An isoleucine on one of the target's helices stands out at this site, with both a loop and a helix of the starting binder resting against it. The target is a bacterial YCII-related domain-containing protein, and the design is a 79-residue minibinder.

Target sequence: MPAESDQRQPPTFSGQTMRKYAFIYFLGEDIDTIRNSLGQHVRYWKGLGLDYYVNGPFADRSGGLIVFSSDSPEKAGKIIAQDPLVKAGAVGQYWLKEWVA

Starting binder: SIFFTAMSSEELSKMFSQFTPEELRKKITSLKPGFQGILPKLKEEELEKMSKKELVNLLRSMVEILIIWEEGASDEDDQ

Folding the sequences together gives this model.
């Protein structure tokens, strides 16, 4: 069986291009707004079909952590901007950092 | 404790409406440590001023938040 000629396979660094971002967010004190948008928030993130996605609230429900895959900080920021919690004004403060692990 | 995963808001309200205001305040107080980040100012004297309807609504919101986040937390089988 002859050796395969170059099949124009894209470079094999796609596994090294899986960049992960930590979205750490803190909520305001409006429990009704949080309750009313939290279901949409969960469905939004799960519906994105991200290659990597891990999440959970902090123990005191002050906010939560989402670690997710994205190609760039700009794309990661756009994903966060469409989060229903962010759009509802329920997020008082957040950080976005690329996470190397 | 009791898993409320399959209960609607209406079912929760109906169940919680069967408790006395004192029982509702005790349940809210027992959950407060896990909500200190969004209910830091809720004190016992404020709970005592709330109507039964307000206590039911608050407890339901707290329980629904727990349920939604439990369902939304990352799958433990994330492969």
């Amino acid at each position: 069986m002859p050796a395969e000629s170059d099949q124009r396979q894209p470079p094999t660094f796609s596994g090294q291009t899986m960049r992960k971002y930590a979205f750490i967010y803190f909520l305001g004190e409006d429990i009704d707004t949080i309750r009313n948008s939290l279901g949409q928030h969960v469905r939004y993130w799960k519906g994105l079909g991200l290659d990597y996605y891990v999440n959970g609230p902090f123990a005191d429900r002050s906010g939560g952590l989402i670690v997710f895959s994205s190609d760039s900080p700009e794309k990661a920021g756009k994903i966060i901007a469409q989060d229903p919690l962010v759009k509802a004004g329920a997020v008082g403060q957040y950080w976005l950092k690329e996470w190397v692990a | 404790s009791i898993f409320f995963t399959a209960m609607s808001s209406e079912e929760l309200s109906k169940m919680f409406s069967q408790f006395t205001p004192e029982e509702l305040r005790k349940k809210i107080t027992s959950l407060k440590p896990g909500f200190q980040g969004i209910l830091p100012k809720l004190k016992e004297e404020e709970l005592e001023k709330m109507s039964k309807k307000e206590l039911v609504n608050l407890l339901r919101s707290m329980v629904e938040i727990l349920i939604i986040w439990e369902e939304g937390a990352s799958d433990e089988d994330d492969q």

That isoleucine is target I31. The binder's fourth helix lies along target I31, R35 and L38, its preceding loop region reaches target D60 and R61, and its tail pairs with a target strand at N55. Each trial mutates the best design so far, which I call the template. All structures and outcomes here are computed predictions, so real binding may differ.

## Trial 1: S9->T, L39->I, G72->S

Binder S9 hydrogen-bonds to target R35, L39 rests on target I31, and the G72 backbone bonds to target N55. With these mutations, predicted binding comes out about equal to the template's, and they are not kept. T9 only grazes R35, I39 still covers I31, and S72 bonds to N55 while touching target V42. Small gains and losses may cancel.

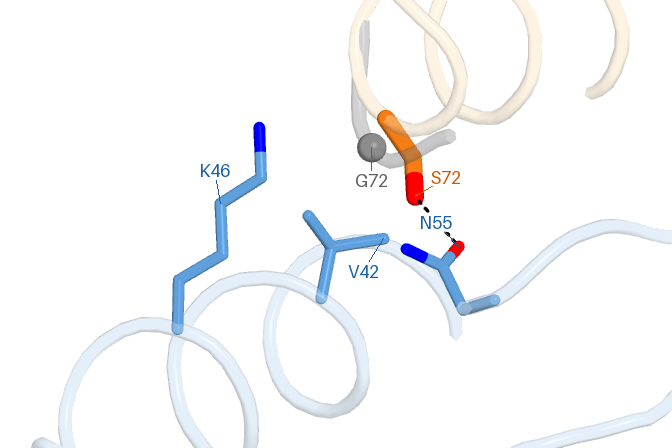
G72->S beside target V42, K46 and N55, with the old residue gray, the new one orange and target residues blue. Here and below, any dashes link polar atoms that lie close in one sampled model; a bond that most other predictions lack is treated as absent in the text.

## Trial 2: P33->A, L39->F, I68->V, A73->T

Binder L39 and I68 sit against target I31 and L38, while P33 and A73 brush target D60 and N55. This variant is predicted to bind far less strongly than the template, with no reliable placement on the target. Resizing two hydrophobic contacts may spoil the fit, though no single mutation can be blamed.

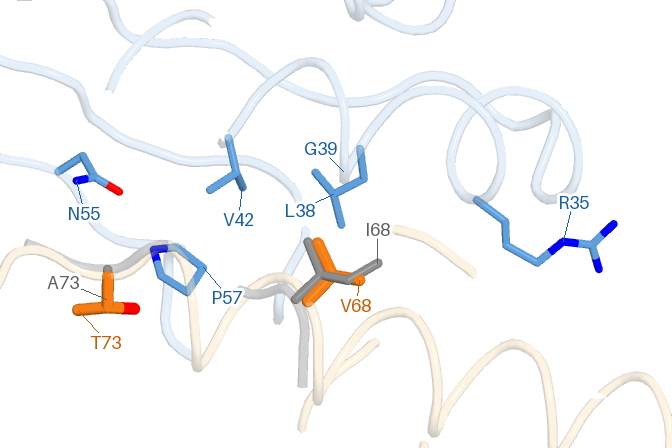
I68->V and A73->T with target residues including L38, V42 and N55.

## Trial 3: Q36->T, L58->N, E71->D

Binder Q36 and L58 lightly touch target D60 and I31, and E71 has a backbone hydrogen bond with target K46. Modelled binding worsens. The light contacts persist, but D71 now hardly reaches K46. That lost bond could matter, as could putting two poorer helix formers into the fourth helix.

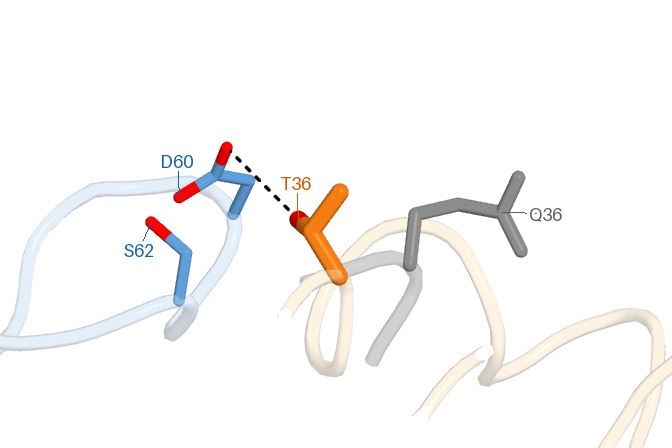
Q36->T near target D60 and S62.

## Trial 4: I38->R, P40->Y, I68->T, D78->N

Binder I38 nestles among target L27, I31, I34 and R61. P40 meets target E29, I68 meets target L38, and D78 skims target Y53 and V54. The prediction classes this mutant as strongly affinity-reducing, and no dependable complex emerges. A charge at 38 and a hydroxyl at 68 probably suit their largely nonpolar surroundings poorly.

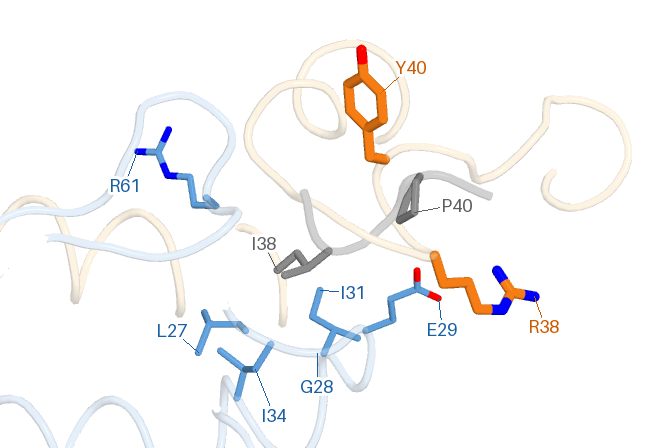
I38->R and P40->Y laid onto the earlier design's pose, near target L27, E29, I31 and I34.

## Trial 5: F35->Y, G37->Y

Binder F35 grazes target D60 and R61, and G37 pairs backbone to backbone with D60. The two mutations are a predicted loss for binding. Y37 finds target F26, L27 and S62, but the D60 bond disappears, as does the one between binder E71 and target K46. The added packing apparently fails to replace what glycine's flexible backbone allows.

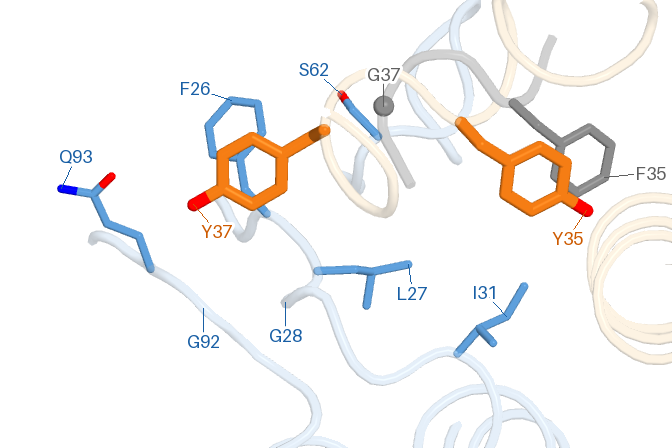
G37->Y and F35->Y with target residues including F26, L27, I31 and S62.

## Trial 6: G34->V, P40->D, S74->N

Binder G34 skims target A59, D60 and R61, and P40 leans on target E29. S74 touches target V54 and hydrogen-bonds with target N55. Computed binding comes out far weaker than the template's. V34 presses on R61, while D40 and N74 make no lasting contact. Repulsion between D40 and E29, crowding by valine or the detached tail could each contribute.

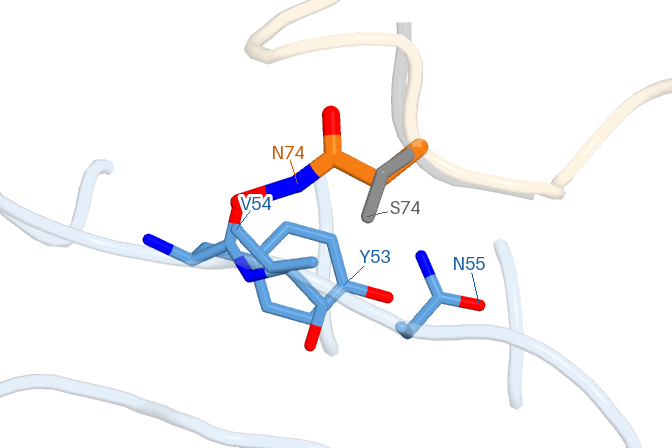
S74->N beside target Y53, V54 and N55.

## Trial 7: I65->K, I68->V

Binder I65 lies across target I31, R35 and L38, and I68 shares the L38 contact. The variant is expected to bind far less strongly than the template, and its position is uncertain. Lysine would bring a positive charge into a hydrophobic patch beside an arginine, a plausible cause, although the shorter valine may also cost packing.

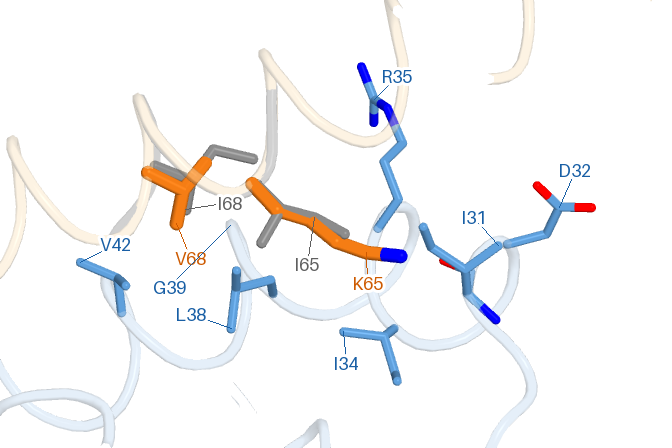
I65->K and I68->V laid onto the earlier design's pose, near target I31, R35 and L38.

## Trial 8: N57->K, W69->M

Binder N57 has no consistent partner, while W69 contacts target L27, L38, P57 and R61. Predicted binding improves, and this becomes the template. K57 forms a salt bridge with target D32, and M69 keeps the tryptophan's partners except L27. Binder I38 and P40 lose their packing on target I31 and E29. The new charge pair may outweigh those losses, or flexible methionine may simply fit more easily.

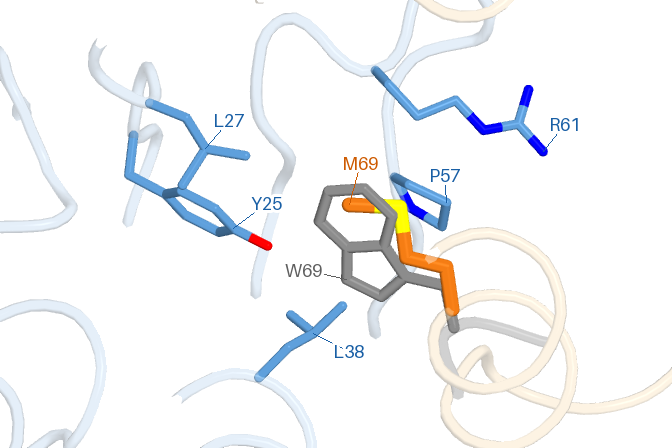
W69->M among target Y25, L27, L38, P57 and R61.

## Trial 9: F35->I, I65->A

In this template, binder F35 rests on target R61, and I65 still spans target I31, R35 and L38. The mutant is modelled as strongly affinity-reducing, without a trustworthy bound arrangement. Alanine probably leaves a hollow in the middle of the interface, though its effect is not separated from that of I35.

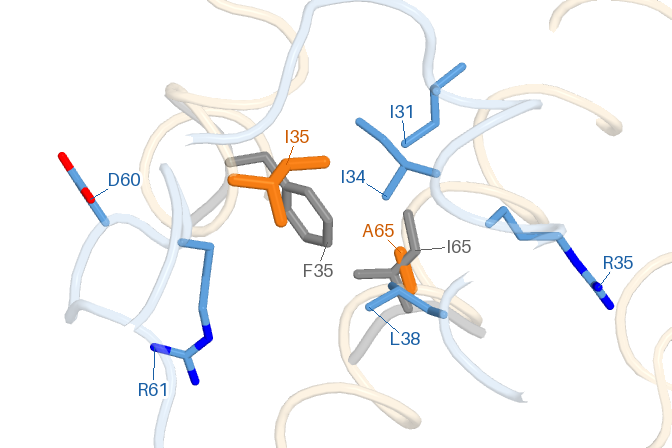
I65->A and F35->I with target residues including I31, R35, L38 and R61.

## Trial 10: G37->H, L39->A, I65->K, A73->N

Binder G37 bonds to the target D60 backbone, L39 and I65 both cover target I31, and A73 brushes target N55 through P57. The set is a large predicted loss for binding, and the binder cannot be placed with confidence. Lysine at 65 is again a suspect, alongside the loss of the loop's glycine and leucine.

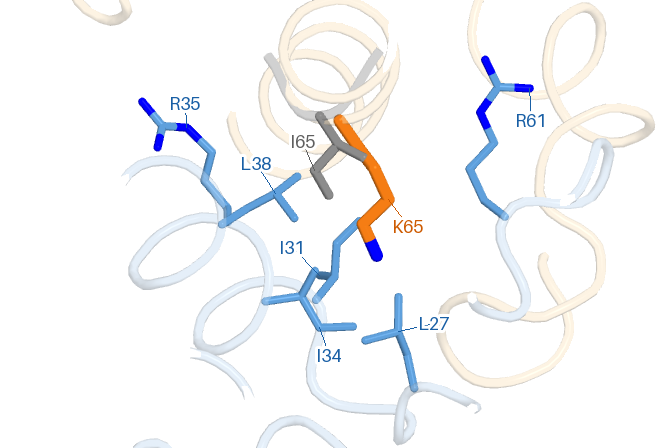
I65->K laid onto the earlier design's pose, near target I31, I34, R35 and L38.

## Trial 11: K57->R, E71->Q, G72->K

Binder K57 pairs with target D32, while E71 and G72 make backbone hydrogen bonds with target K46 and N55. Predicted binding comes out far weaker than the template's. There is no reliable complex to inspect, but removing an acid and adding a lysine near K46 could create repulsion, and position 72 may lack room for a long side chain.

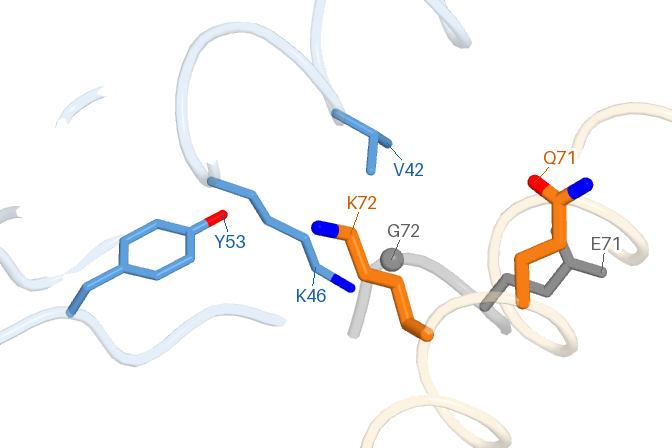
G72->K and E71->Q laid onto the earlier design's pose, near target V42, K46 and Y53.

## Trial 12: K27->R, G34->Q, S61->N

Binder K27 has no stable target contact, G34 skims target A59 through R61, and S61 touches target I31. The variant is predicted to bind more strongly and becomes the template. R27 and Q34 add no contacts, whereas N61 lies against target I31 and R35 and hydrogen-bonds to target D32. The amide's longer reach is the likeliest explanation, though it is not tested alone.

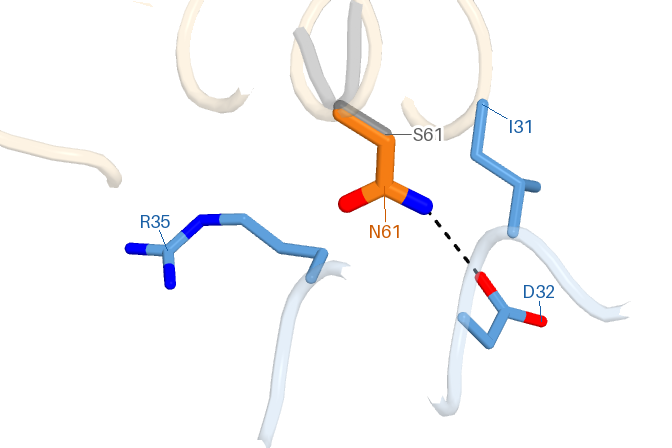
S61->N beside target I31, D32 and R35.

## Trial 13: F35->L, S74->G

Binder F35 now just grazes target D60, and S74 holds the target strand at V54 and N55. Modelled binding holds about level, so the template stays. L35 settles on target R61, binder I38 leaves it, and G74 lets go of the strand. Either the serine's hydrogen bonds contribute less than their appearance suggests, or leucine compensates.

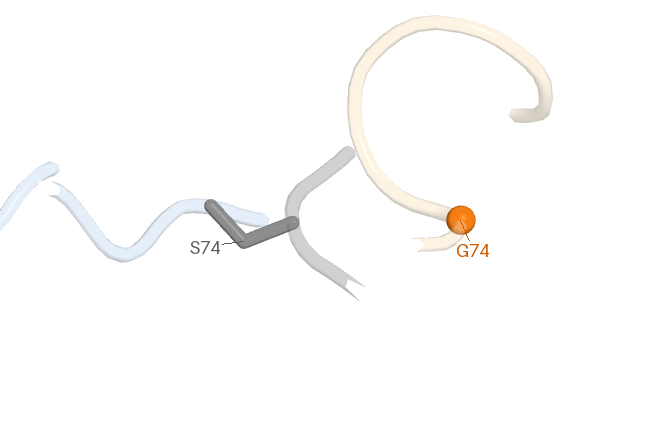
S74->G with the old binder laid onto the new pose and no target residue close enough to draw.

## Trial 14: F35->L, E54->Q, K57->R, E64->D

Binder F35 brushes target D60, and E54 has no regular partner. K57 and E64 form salt bridges with target D32 and R35. Together the mutations are a predicted gain for binding, and all enter the template.

Both bridges survive, L35 meets target R61, and binder S9 regains its bond to R35. Meanwhile, binder I38 and I68 lose contact with R61 and R35 respectively, and binder R60 comes close to the like-charged R35. Better salt-bridge geometry is possible, but these mixed changes do not clearly explain the result.

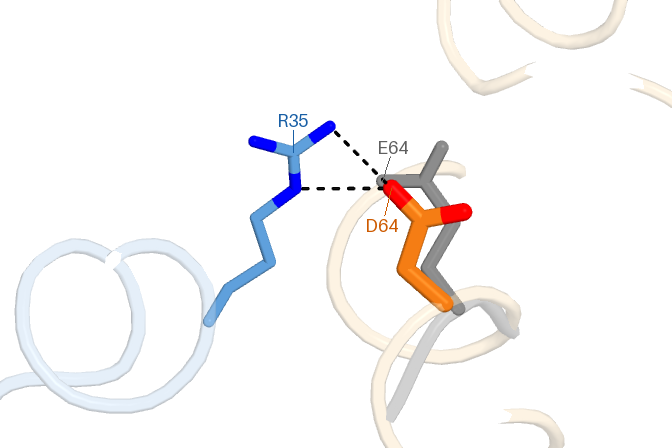
E64->D beside target R35.

## Trial 15: S51->T, L58->K, N61->L, S74->P

Binder S51 makes no lasting contact, and L58 rests on target I31. N61 engages target I31, D32 and R35, and S74 pairs with target N55. Computed binding comes out far weaker than the template's. K58 and binder L39 lose I31, L61 cannot bond to D32, and P74 makes a backbone bond with target R43 instead. Uncovering I31 and losing the D32 bond may both hurt, and proline lacks the backbone NH used in strand pairing.

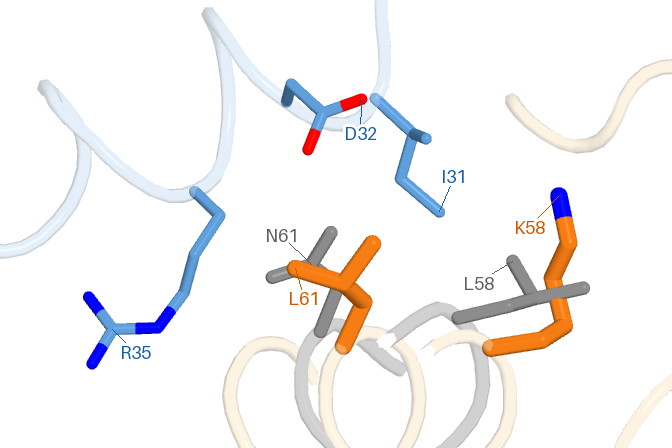
N61->L and L58->K near target I31, D32 and R35.

## Trial 16: A6->G, S8->T, L59->A, N61->Q

Of these binder residues, only N61 steadily contacts the target, at I31, D32 and R35. The variant is predicted to bind less strongly than the template. Q61 keeps those interactions, but binder L58 slips off I31. The longer amide or the smaller side chain at 59 might shift the helix.

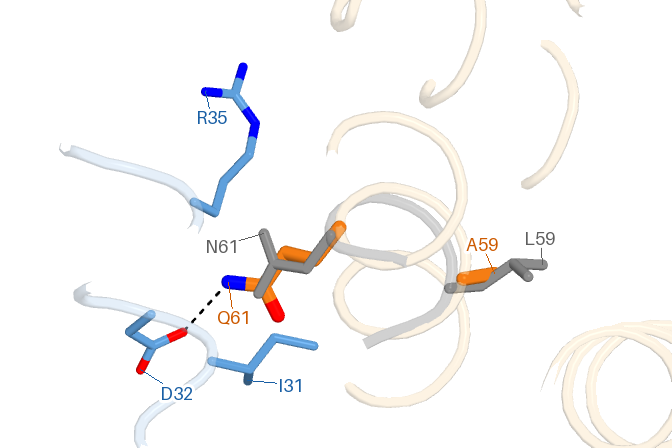
N61->Q and L59->A with target I31, D32 and R35.

## Trial 17: L39->K, I65->V, M69->V, G72->A

Binder L39 and I65 cover target I31, with I65 also reaching target I34, R35 and L38. M69 meets target L38, P57 and R61, and G72 bonds to target N55. Predicted binding worsens sharply. The binder adopts a different pose, with K39 at target Y94, V65 on target I24, F26 and W95, and A72 on target W99. Weakening several hydrophobic contacts at once probably makes the original site unattractive.

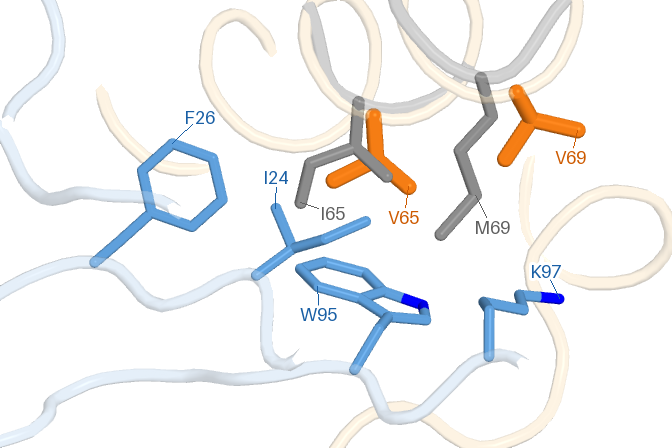
I65->V and M69->V with the old binder laid onto the new pose, near target I24, F26, W95 and K97.

## What the predictions favor

The best design is the one from trial 14, which is predicted to bind far better than the start and has a confidently modelled interface. It carries K27->R, G34->Q, F35->L, E54->Q, N57->R, S61->N, E64->D and W69->M.

Final binder: SIFFTAMSSEELSKMFSQFTPEELRKRITSLKPQLQGILPKLKEEELEKMSKKQLVRLLRNMVDILIIMEEGASDEDDQ

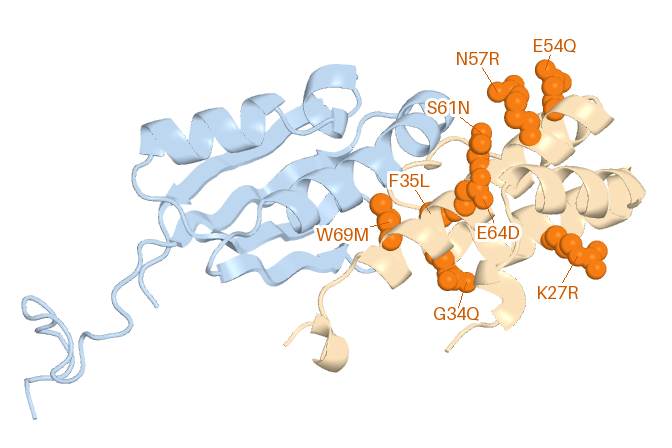
The final complex, with the target pale blue, the binder pale orange and side chains that differ from the start as orange spheres.

The predictions favor hydrophobic cover over target I31, I34 and L38, supplied by binder I65 with I38, L39, L58, I68 and M69. Around it, they favor a positive residue at binder 57 and asparagine at 61 for target D32, an acid at 64 for target R35, and leucine at 35 against target R61. Binder G37, E71 and a small residue at 72 support the outlying hydrogen bonds, while S74 looks more negotiable.

Because the mutations come in groups, these preferences are inferences. The changes to avoid appear to be charging or shrinking the central hydrophobic residues, putting bulk at binder 37, and adding positive charge near target K46.